A nanobody against a HicB family antitoxin

The target is a HicB family antitoxin, part of a type II toxin-antitoxin system from Chloroflexota.

Target sequence: MSDSITLKAETRLVDGVYWSGLSDLGLESSGDSLDMVHEELVHVVRSWIEFQDTAGTLGYSLSVIGFLDVRDETEIHLEFLEDLA
Starting nanobody (VHH), numbered sequentially along the chain: QVKLQQSGGGLVQPGGSLRLSCAASESVDNIDSWGWYRQAPGNQRELVATISSSGTENYADSVKGRFTISRDNAKNTVYLQMNNLEPGDTAVYYCNLKVRISRRPLVDYWGQGTQVTVSS

A model of the two together, with the target as the first chain:
């Protein structure tokens, strides 16, 4: 089994503004287009992971949302769900 | 956002060949790897082949010696050459692009899928 987990971001269009996020982690972004909101969420996710990794809390934070056994070598994959609801 | 556009699938007789293509909509920095996966009805999606940014190729045992993954960085495109096709190769084929954003996190992009049918 490869040592990886996948975070699946949901994107919404609300009143002309795109929102994308990982609600279980409380991470989100907004933007005027699909490209903008996804690019911004990539930055948000990168910053959050780097902060948690430096603080030694990444494994704990991910375990709270159900990802167990996150180790130093575990890869974190971000995918964007296509649906807009 | 990077979009992956696939082409090259279709119907072929056993022993035949097909070449699948998958093009990214733009030049992509920090590519970790390209990959091809397939999914037959009633089965899970399975790995077929990968090629890393350094050019290291990896293949599923069921396709070794018959399939070849390659890439053209100038065209932002990955290919799967499929030779000596068998009915067991019938599936929807998906391309995958993994882009590294930091030490731990990557973004995965997937193509729309291309049907390959090997009919006796």
């Amino acid at each position: 089994m490869s040592d990886s987990i996948t975070l699946k971001a949901e994107t919404r269009l609300v009143d002309g503004v795109y929102w994308s996020g990982l609600s279980d982690l409380g991470l989100e972004s907004s933007g005027d287009s699909l490209d903008m909101v996804h690019e911004e969420l990539v930055h948000v996710v990168r910053s959050w992971i780097e902060f948690q990794d430096t603080a030694g809390t990444l494994g704990y934070s991910l375990s709270v949302i159900g990802f167990l056994d996150v180790r130093d070598e575990t890869e974190i994959h971000l995918e964007f769900l296509e649906d807009l609801a | 956002q990077v979009k992956l556009q696939q082409s090259g699938g279709g119907l072929v007789q056993p022993g035949g060949s097909l070449r699948l293509s998958c093009a990214a909509s733009e030049s992509v920095d920090n590519i970790d790897s390209w990959g091809w996966y397939r999914q037959a009805p009633g089965n899970q999606r399975e790995l077929v082949a990968t090629i890393s940014s350094s050019g290291t190729e990896n293949y599923a045992d069921s396709v070794k010696g018959r399939f070849t993954i390659s890439r053209d960085n100038a065209k932002n495109t990955v290919y799967l050459q499929m030779n000596n096709l068998e009915p067991g190769d019938t599936a929807v084929y998906y391309c995958n692009l993994k882009v590294r954003i930091s030490r731990r996190p990557l973004v995965d992009y997937w193509g729309q899928g291309t049907q390959v049918t090997v009919s006796s």

Every structure and every verdict on binding below was computed from a modelled interface; nothing was measured.

Trial 1. Three CDR3 substitutions were made in the starting sequence: I101V, S102Y and L106I. In the parent sequence, I101 packed on the target's V42 and R46, and S102 packed on R46 and E50 with a hydrogen bond to E50. L106 packed on E75 and H77 while its backbone paired with I76 and L78. The variant was scored against the parent sequence, and its binding was predicted to be far worse. The parent was kept. The model settled on no reliable placement, so the new contacts could not be read. One possible reason is size, since tyrosine is much bulkier than the serine it replaced, but the three substitutions were not separated.

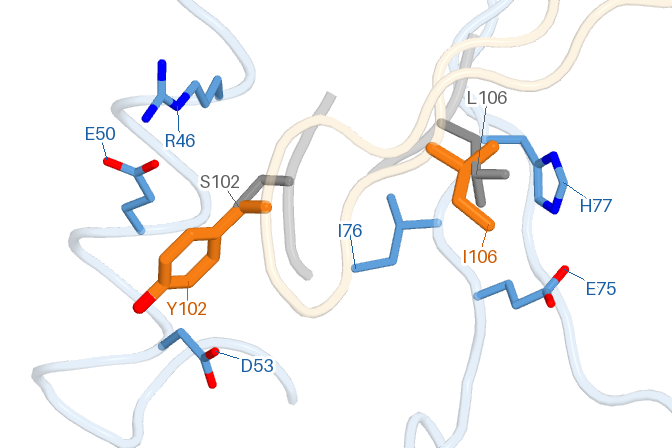
L106I and S102Y near target residues R46, E50, E75 and H77, with the old side chains in gray, the new ones in orange and the target in blue. Dashes in these pictures mark polar contacts in a single prediction; the text follows the consensus of the predictions, so the two can differ.

Trial 2. The next substitutions, again in CDR3, were S102A, L106E and D108S. S102 and L106 had the contacts given above. D108 hydrogen-bonded to the target's H77, packed on H77 and E79, and paired through its backbone with L78, although its negative charge lay close to that of E79. Applied to the parent sequence, the trio was predicted to disfavor binding strongly, and it was dropped. No dependable pose emerged to show what the new residues touched. L106E may have contributed, because it put a negative charge where leucine had packed beside the target's own negative E75.

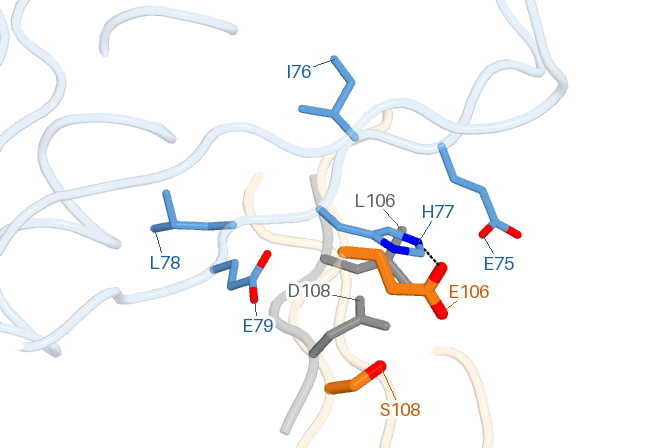
L106E and D108S beside target residues E75, H77, L78 and E79.

Trial 3. R104H, P105N and D108Q were introduced together. R104 was the busiest residue in the parent's CDR3: it formed a salt bridge with D53, its side chain hydrogen-bonded to the backbone of R71, D72 and T74, it packed on D72, and its backbone paired with I76. P105 packed on I49, and D108 held H77. When the three were modelled, the complex with the target was predicted to be strongly destabilized, so the parent sequence stood. The variant's position on the target was too uncertain to list contacts. Histidine is smaller than arginine and carries much less positive charge, which may have weakened the hold on D53.

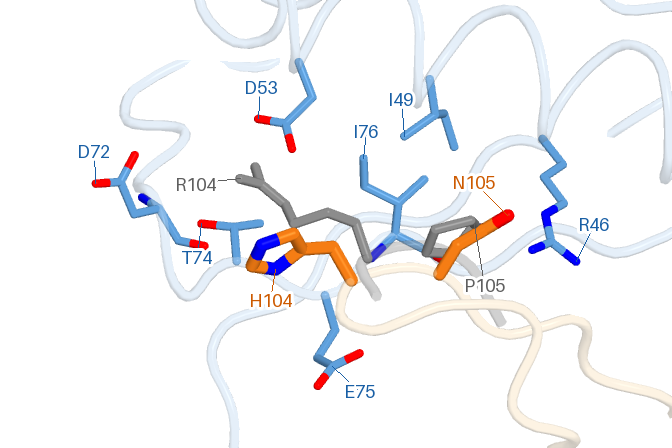
R104H and P105N near target residues I49, D53, D72, T74 and I76.

Trial 4. The substitutions were I101V, R103D and L106T. I101 packed on V42 and R46, R103 formed a salt bridge with the target's D53, and L106 packed on E75 and H77. For this variant, binding to the target probably improved, and by a large margin in the prediction; it became the new parent sequence. The pose shifted. V101 and D103 had no lasting contact with the target, while T106 kept its backbone pairing with I76 and L78 and still packed on H77. P105 now reached V45, but R100 lost a salt bridge with E75 and S102 its hydrogen bond to E50. The nonpolar contact between P105 and V45 may have helped, yet the contacts leave most of the gain unexplained.

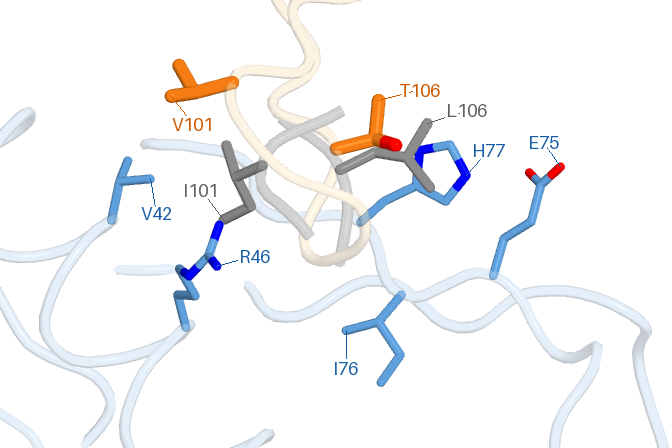
L106T and I101V near target residues V42, R46, E75, I76 and H77.

Trial 5. S102V, R104K and P105V were tried on the new parent. There S102 packed on R46, and R104 packed on I49 and I76 and bridged to D53. P105 packed on V45, R46, I49, I76 and L78. When these substitutions were introduced, the complex was predicted to be much weaker, and they were not carried forward. V102 still packed on R46. K104, also positively charged, kept the salt bridge with D53 and gained a side-chain hydrogen bond to the backbone of D72, but it lost its packing. V105 touched only I49 and I76. The smaller nonpolar contact at 105 is a plausible cause, especially as R100 had regained its bridge to E75.

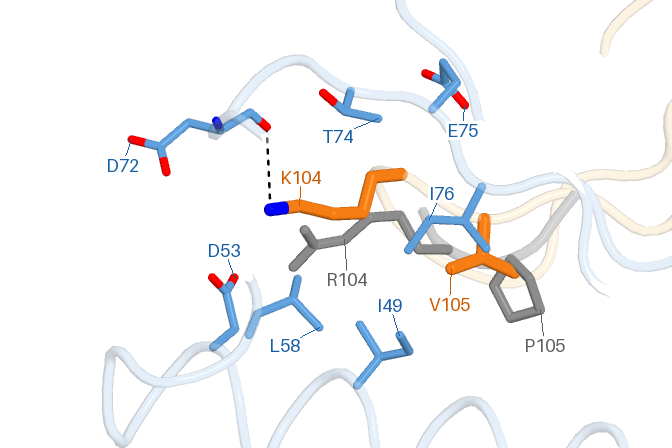
R104K and P105V near target residues I49, D53, D72 and I76.

Trial 6. P105D, T106V and D108P were combined. P105 lay against the target's V45, R46, I49, I76 and L78; T106 packed on H77 and paired through its backbone with I76 and L78; D108 hydrogen-bonded to H77. Scored against the parent sequence, the variant was predicted to bind far worse, and the parent remained in place. The modelled complex was too unsettled for its contacts to be trusted. A charged aspartate is poorly suited to the largely nonpolar surface that P105 had covered, which may be part of the answer.

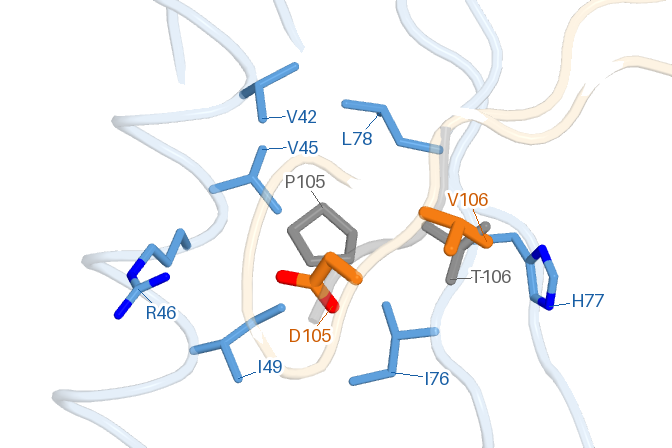
P105D and T106V, laid onto the earlier design's pose, near target residues V45, I49, I76, H77 and L78.

Trial 7. This trial carried R104N, P105V and D108E. The parent's R104 bridged to D53, P105 covered the patch from V45 to L78, and D108 hydrogen-bonded to H77. Applied to the parent sequence, the set was predicted to disfavor binding strongly, and it was set aside. N104 kept only its backbone pairing with I76. V105 had slight contact with I49, E75 and I76. E108 packed on H77 and kept its backbone pairing with L78, but lost the hydrogen bond to H77 and sat close to the like-charged E79. Neutral asparagine cannot replace arginine's charge pairing with D53, a likely contributor.

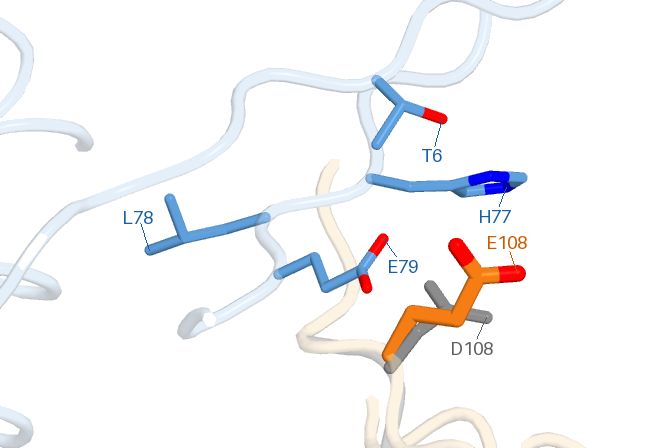
D108E near target residues H77, L78 and E79.

Trial 8. D103R, P105F and T106L were introduced. D103 had no lasting contact with the target, P105 packed on V45, R46, I49, I76 and L78, and T106 packed on H77. When the three were modelled, the complex with the target was predicted to be stabilized, a plain gain, and the variant became the parent sequence. R103 formed a salt bridge with D53. F105 kept all of proline's contacts and added V42, while L106 packed on both E75 and H77. R100 again bridged to E75, and V101 packed on V42. Phenylalanine is larger than proline and aromatic, so it probably covered the nonpolar patch better, though the trial did not isolate it.

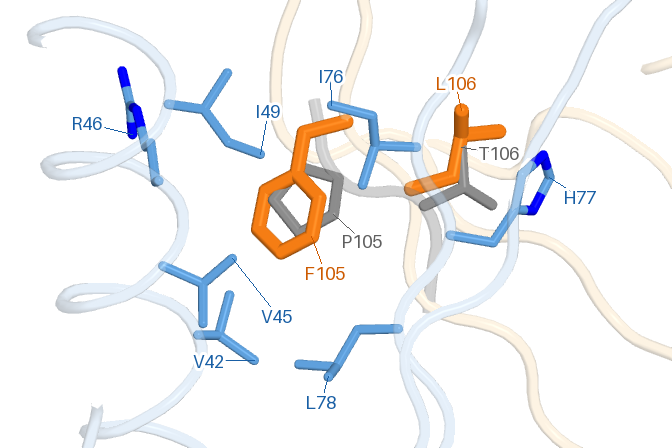
P105F and T106L near target residues V42, V45, I49, I76, H77 and L78.

Trial 9. R100F, S102T and F105L were tested. In the parent sequence R100 formed a salt bridge with E75, S102 had only slight contact with R46 and E50, and F105 packed on V42, V45, R46, I49, I76 and L78. For this variant, binding to the target probably deteriorated, a plain loss in the prediction, and the parent was retained. F100 had little contact with E75. T102 packed on R46, and L105 lost V42 and L78. R103 also lost its bridge to D53. Uncharged phenylalanine cannot form a salt bridge with E75, which may account for part of the loss.

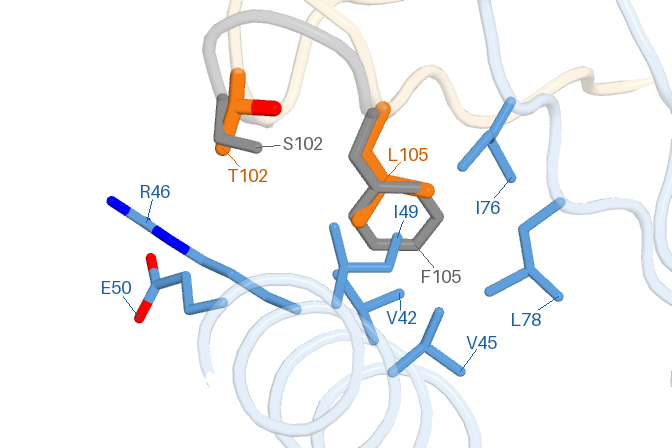
F105L and S102T near target residues V42, V45, R46, I49, E50 and L78.

Trial 10. The substitutions were E57T in CDR2, and V101I and V107N in CDR3. E57 had no lasting contact with the target, V101 packed on V42 and R46, and V107 packed on V42. When they were introduced, the complex was predicted to be no different, and the parent sequence was left as it was. T57 also stayed clear of the target. I101 kept both of valine's contacts, and N107 exchanged packing on V42 for a side-chain hydrogen bond to the backbone of L78. Valine and isoleucine are both nonpolar and close in size, which fits the lack of change at 101.

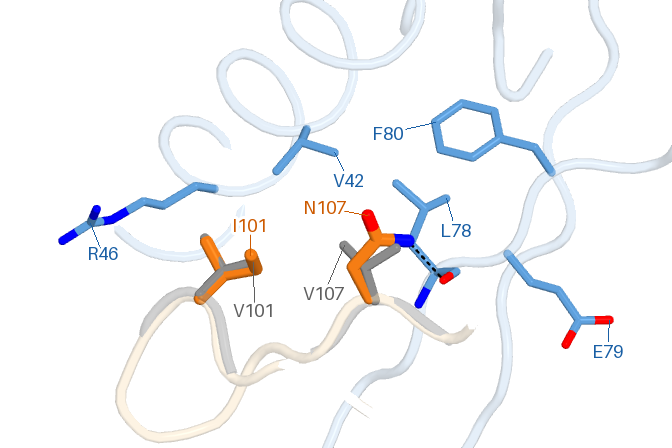
V107N and V101I near target residues V42, R46 and L78.

Trial 11. R103H, F105M and D108Y were combined. R103 bridged to D53, F105 packed across V42, V45, R46, I49, I76 and L78, and D108 hydrogen-bonded to H77. Scored against the parent sequence, the variant was predicted to bind far worse and was rejected. H103 had no lasting contact. M105 lost V42 and I76. Y108 kept the hydrogen bond to H77 and the backbone pairing with L78, and it packed on E79 as well. K98 no longer packed on H77. The loss of arginine's charge pairing with D53 may have hurt in this pose, although trial 4 showed that a design could be predicted to improve without it.

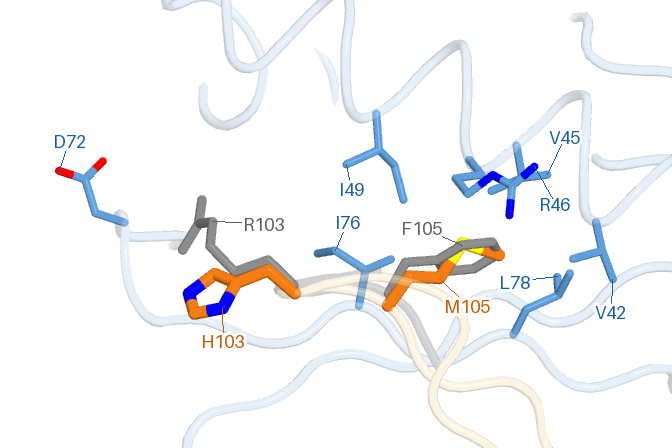
F105M and R103H near target residues V42, V45, R46, I49, I76 and L78.

Trial 12. E57T and V101I returned, this time with F105L. As before, E57 was clear of the target, V101 packed on V42 and R46, and F105 spanned the patch from V42 to L78. Applied to the parent sequence, the set was predicted to be binding-neutral, so the parent did not change. I101 held V42 and R46. L105 kept V45, R46, I49 and I76 but lost V42 and L78, while S102 gained packing on R46 and R104 on D53. Leucine is also large and nonpolar, which probably let it serve at 105.

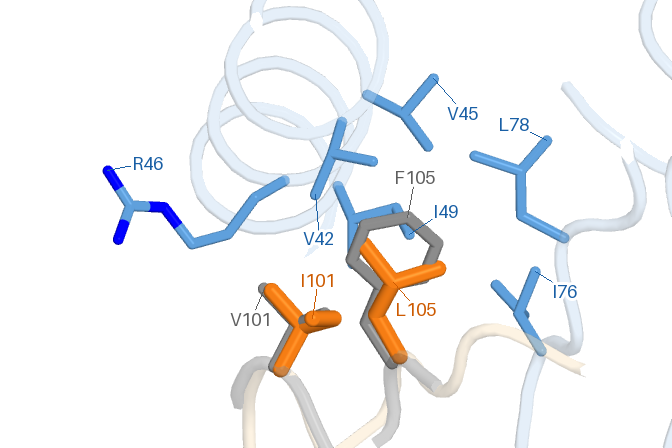
F105L and V101I near target residues V42, V45, R46, I49, I76 and L78.

Trial 13. S102R, R103K and F105L were tried. S102 had slight contact with R46 and E50, R103 bridged to D53, and F105 covered the nonpolar patch. When the three were modelled, the complex was predicted to be strongly destabilized, and the parent sequence was kept. R102 gained a salt bridge with E50, but its positive charge also lay close to that of R46. K103 had only slight contact with E75 and no bridge to D53. L105 made the same contacts as in trial 12, which was neutral, so the damage more likely came from the other two, perhaps from the like charges at R102 and R46.

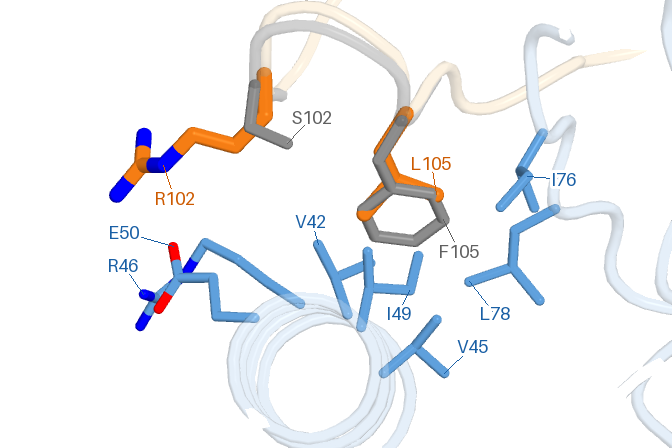
F105L and S102R near target residues V42, V45, R46, I49 and E50.

Trial 14. The set was S102Q, F105I and D108Y. S102 touched R46 and E50 slightly, F105 packed on six target residues from V42 to L78, and D108 hydrogen-bonded to H77. For this variant, binding to the target probably deteriorated, with a large predicted loss, and the parent went forward unaltered. Q102 made slight contact with I49 and E50. I105 packed only on R46 and I49. Y108 kept the hydrogen bond to H77 and packed on E79 too. Q1 and K98 lost their packing on H38 and H77. Isoleucine is smaller than phenylalanine and not aromatic, which may explain the reduced coverage at 105.

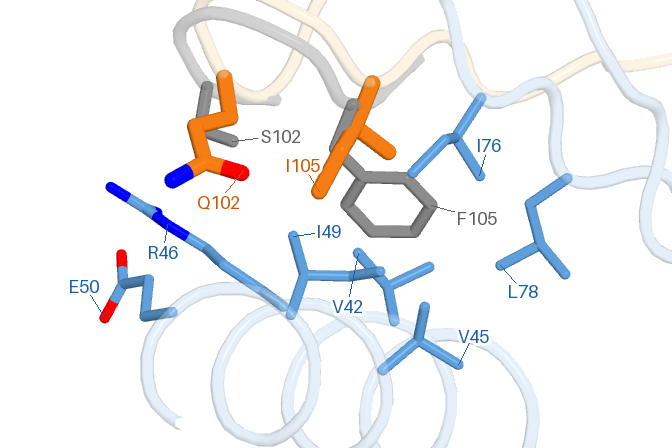
F105I and S102Q near target residues V42, V45, R46, I49, E50 and L78.

Trial 15. R104W, L106M and V107L were introduced. R104 bridged to D53, packed on L58 and D72, and hydrogen-bonded through its side chain to the backbone of R71, D72 and T74. L106 packed on E75 and H77, and V107 on V42. With these substitutions the complex was predicted to be much weaker, and the parent sequence held its place. W104 packed on I49, D53, L58, R71 and T74 and hydrogen-bonded to D53. M106 lost E75, and L107 added L78. Tryptophan is large but uncharged, so its wide contact may not have made up for the lost salt bridge.

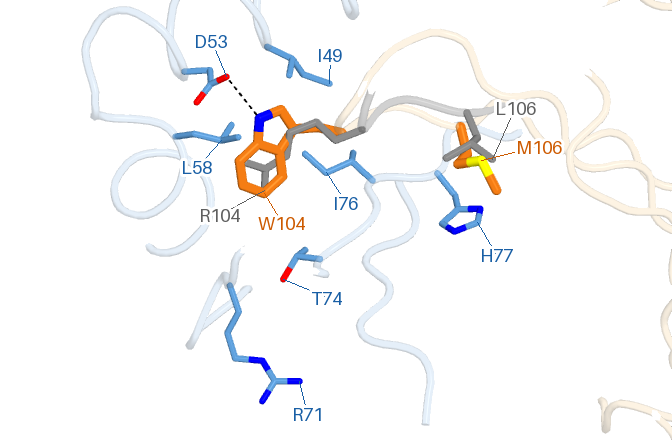
R104W and L106M near target residues I49, D53, L58, R71, T74 and H77.

Trial 16. R104N, F105E and L106I were combined. The parent's R104 made the bridge and hydrogen bonds just described, F105 covered the nonpolar patch, and L106 packed on E75 and H77. Scored against the parent sequence, the variant was predicted to bind far worse, and none of it was adopted. N104 kept only its backbone pairing with I76. E105 packed on V45, R46 and I49, and its side chain hydrogen-bonded to the backbone of R46. I106 reproduced all of leucine's contacts, so the visible losses lay at 104 and 105. The missing positive charge opposite D53 is a likely part of the cause.

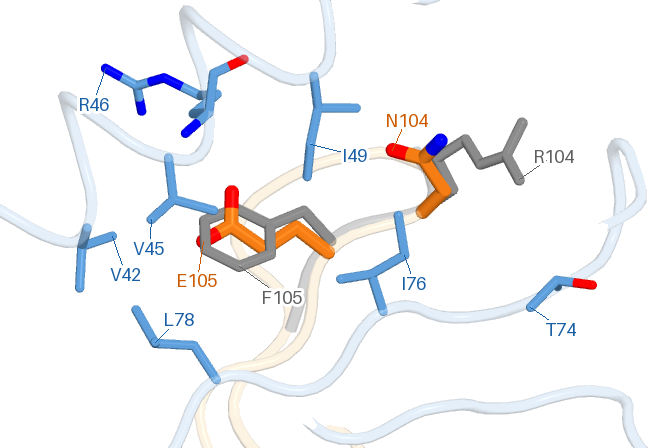
R104N and F105E near target residues V42, V45, R46, I49, T74, I76 and L78.

Trial 17. F105P, V107P and D108Q were tried. F105 packed on V42, V45, R46, I49, I76 and L78, V107 packed on V42, and D108 hydrogen-bonded to H77. Applied to the parent sequence, the trio was predicted to disfavor binding strongly, and it was discarded. The model gave no trustworthy placement, so the new contacts are unknown. Proline at 105 gives up phenylalanine's aromatic bulk, a possible factor, but earlier parents had carried proline there, so the other two substitutions may matter as much.

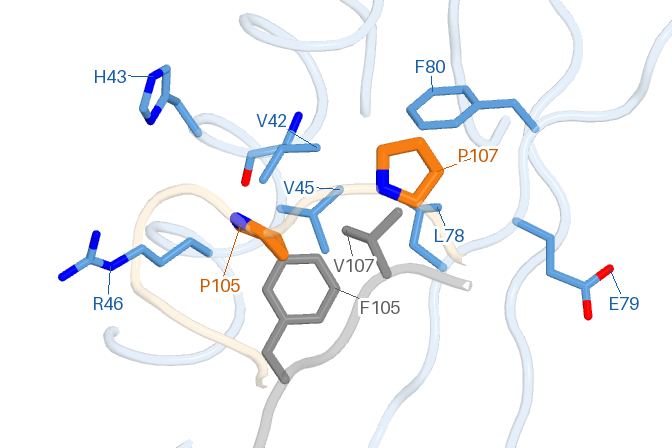
F105P and V107P, laid onto the earlier design's pose, near target residues V42, V45, R46 and L78.

Trial 18. The substitutions were K98P, V101T and D108E. K98 packed on H77, V101 on V42 and R46, and D108 hydrogen-bonded to H77 and paired through its backbone with L78. When they were modelled, the complex with the target was predicted to be destabilized, a plain loss, and the parent sequence was retained. P98 had slight contact with H77, and T101 with V42 and R46. E108 kept the hydrogen bond and the backbone pairing, and packed on H77, L78 and E79. W110 lost its hydrogen bond to E79. Threonine is more polar than valine, which may suit V42 less well.

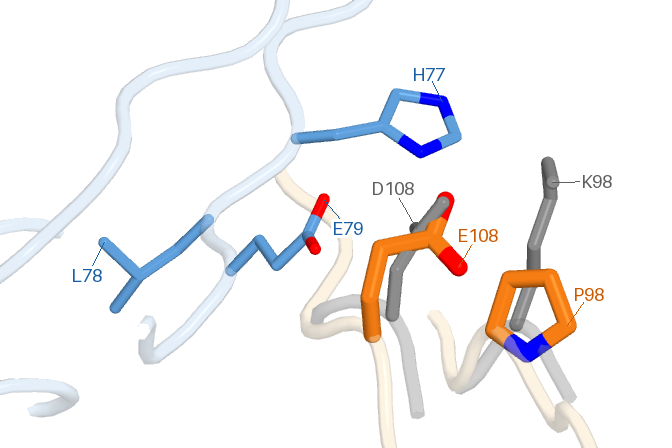
D108E and K98P near target residues H77, L78 and E79.

The overall best was therefore the variant from trial 8, predicted to bind far better than the starting design. It differs from the start only at I101V and P105F, because positions 103 and 106 had returned to arginine and leucine.

Final sequence: QVKLQQSGGGLVQPGGSLRLSCAASESVDNIDSWGWYRQAPGNQRELVATISSSGTENYADSVKGRFTISRDNAKNTVYLQMNNLEPGDTAVYYCNLKVRVSRRFLVDYWGQGTQVTVSS

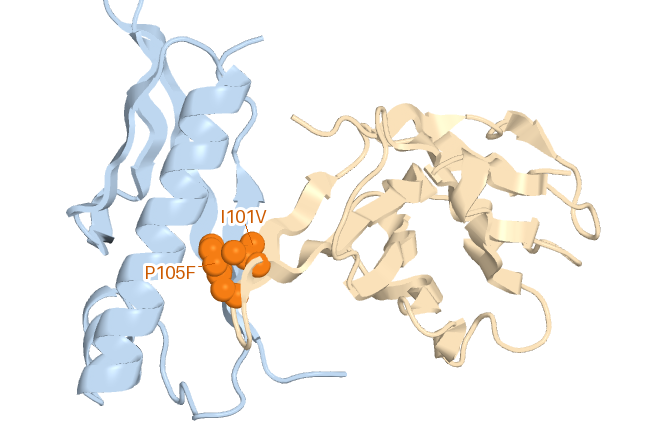
The whole final complex, with the target in pale blue, the binder in pale orange, and the side chains that differ from the start as orange spheres.

What this target wants from a binder

The predictions favor a CDR3 that joins a nonpolar center to charged contacts around it. Position 105 faces the target's V42, V45, I49, I76 and L78 and calls for a large nonpolar side chain. Phenylalanine was in the best design, and leucine appeared in a neutral trial. Valine, isoleucine, methionine, proline and acidic residues there all appeared in losing sets, though never alone. At 101, valine and isoleucine seemed interchangeable, while threonine came with a loss.

Arginine is the safest choice at 104, where it reaches D53 and the backbone of R71, D72 and T74. Histidine, asparagine, tryptophan and even lysine all came with large predicted losses, always alongside other substitutions. Arginine at 100 and 103 can pair with E75 and D53, but the gain in trial 4 came without either bridge, so these look helpful rather than essential.

Aspartate at 108, which holds H77, and leucine at 106, beside E75 and H77, are best kept. Every replacement of D108 fell in a losing set, even when the hydrogen bond to H77 survived. Threonine at 106 was part of one gain, and leucine replaced it in the next. Serine at 102 is also best left alone, since larger, smaller and charged replacements all accompanied losses. The main things to avoid are acidic residues at 105 and 106, new positive charge beside R46, and the loss of positive charge at 104. Because substitutions were always made in threes, each of these lessons remains an inference.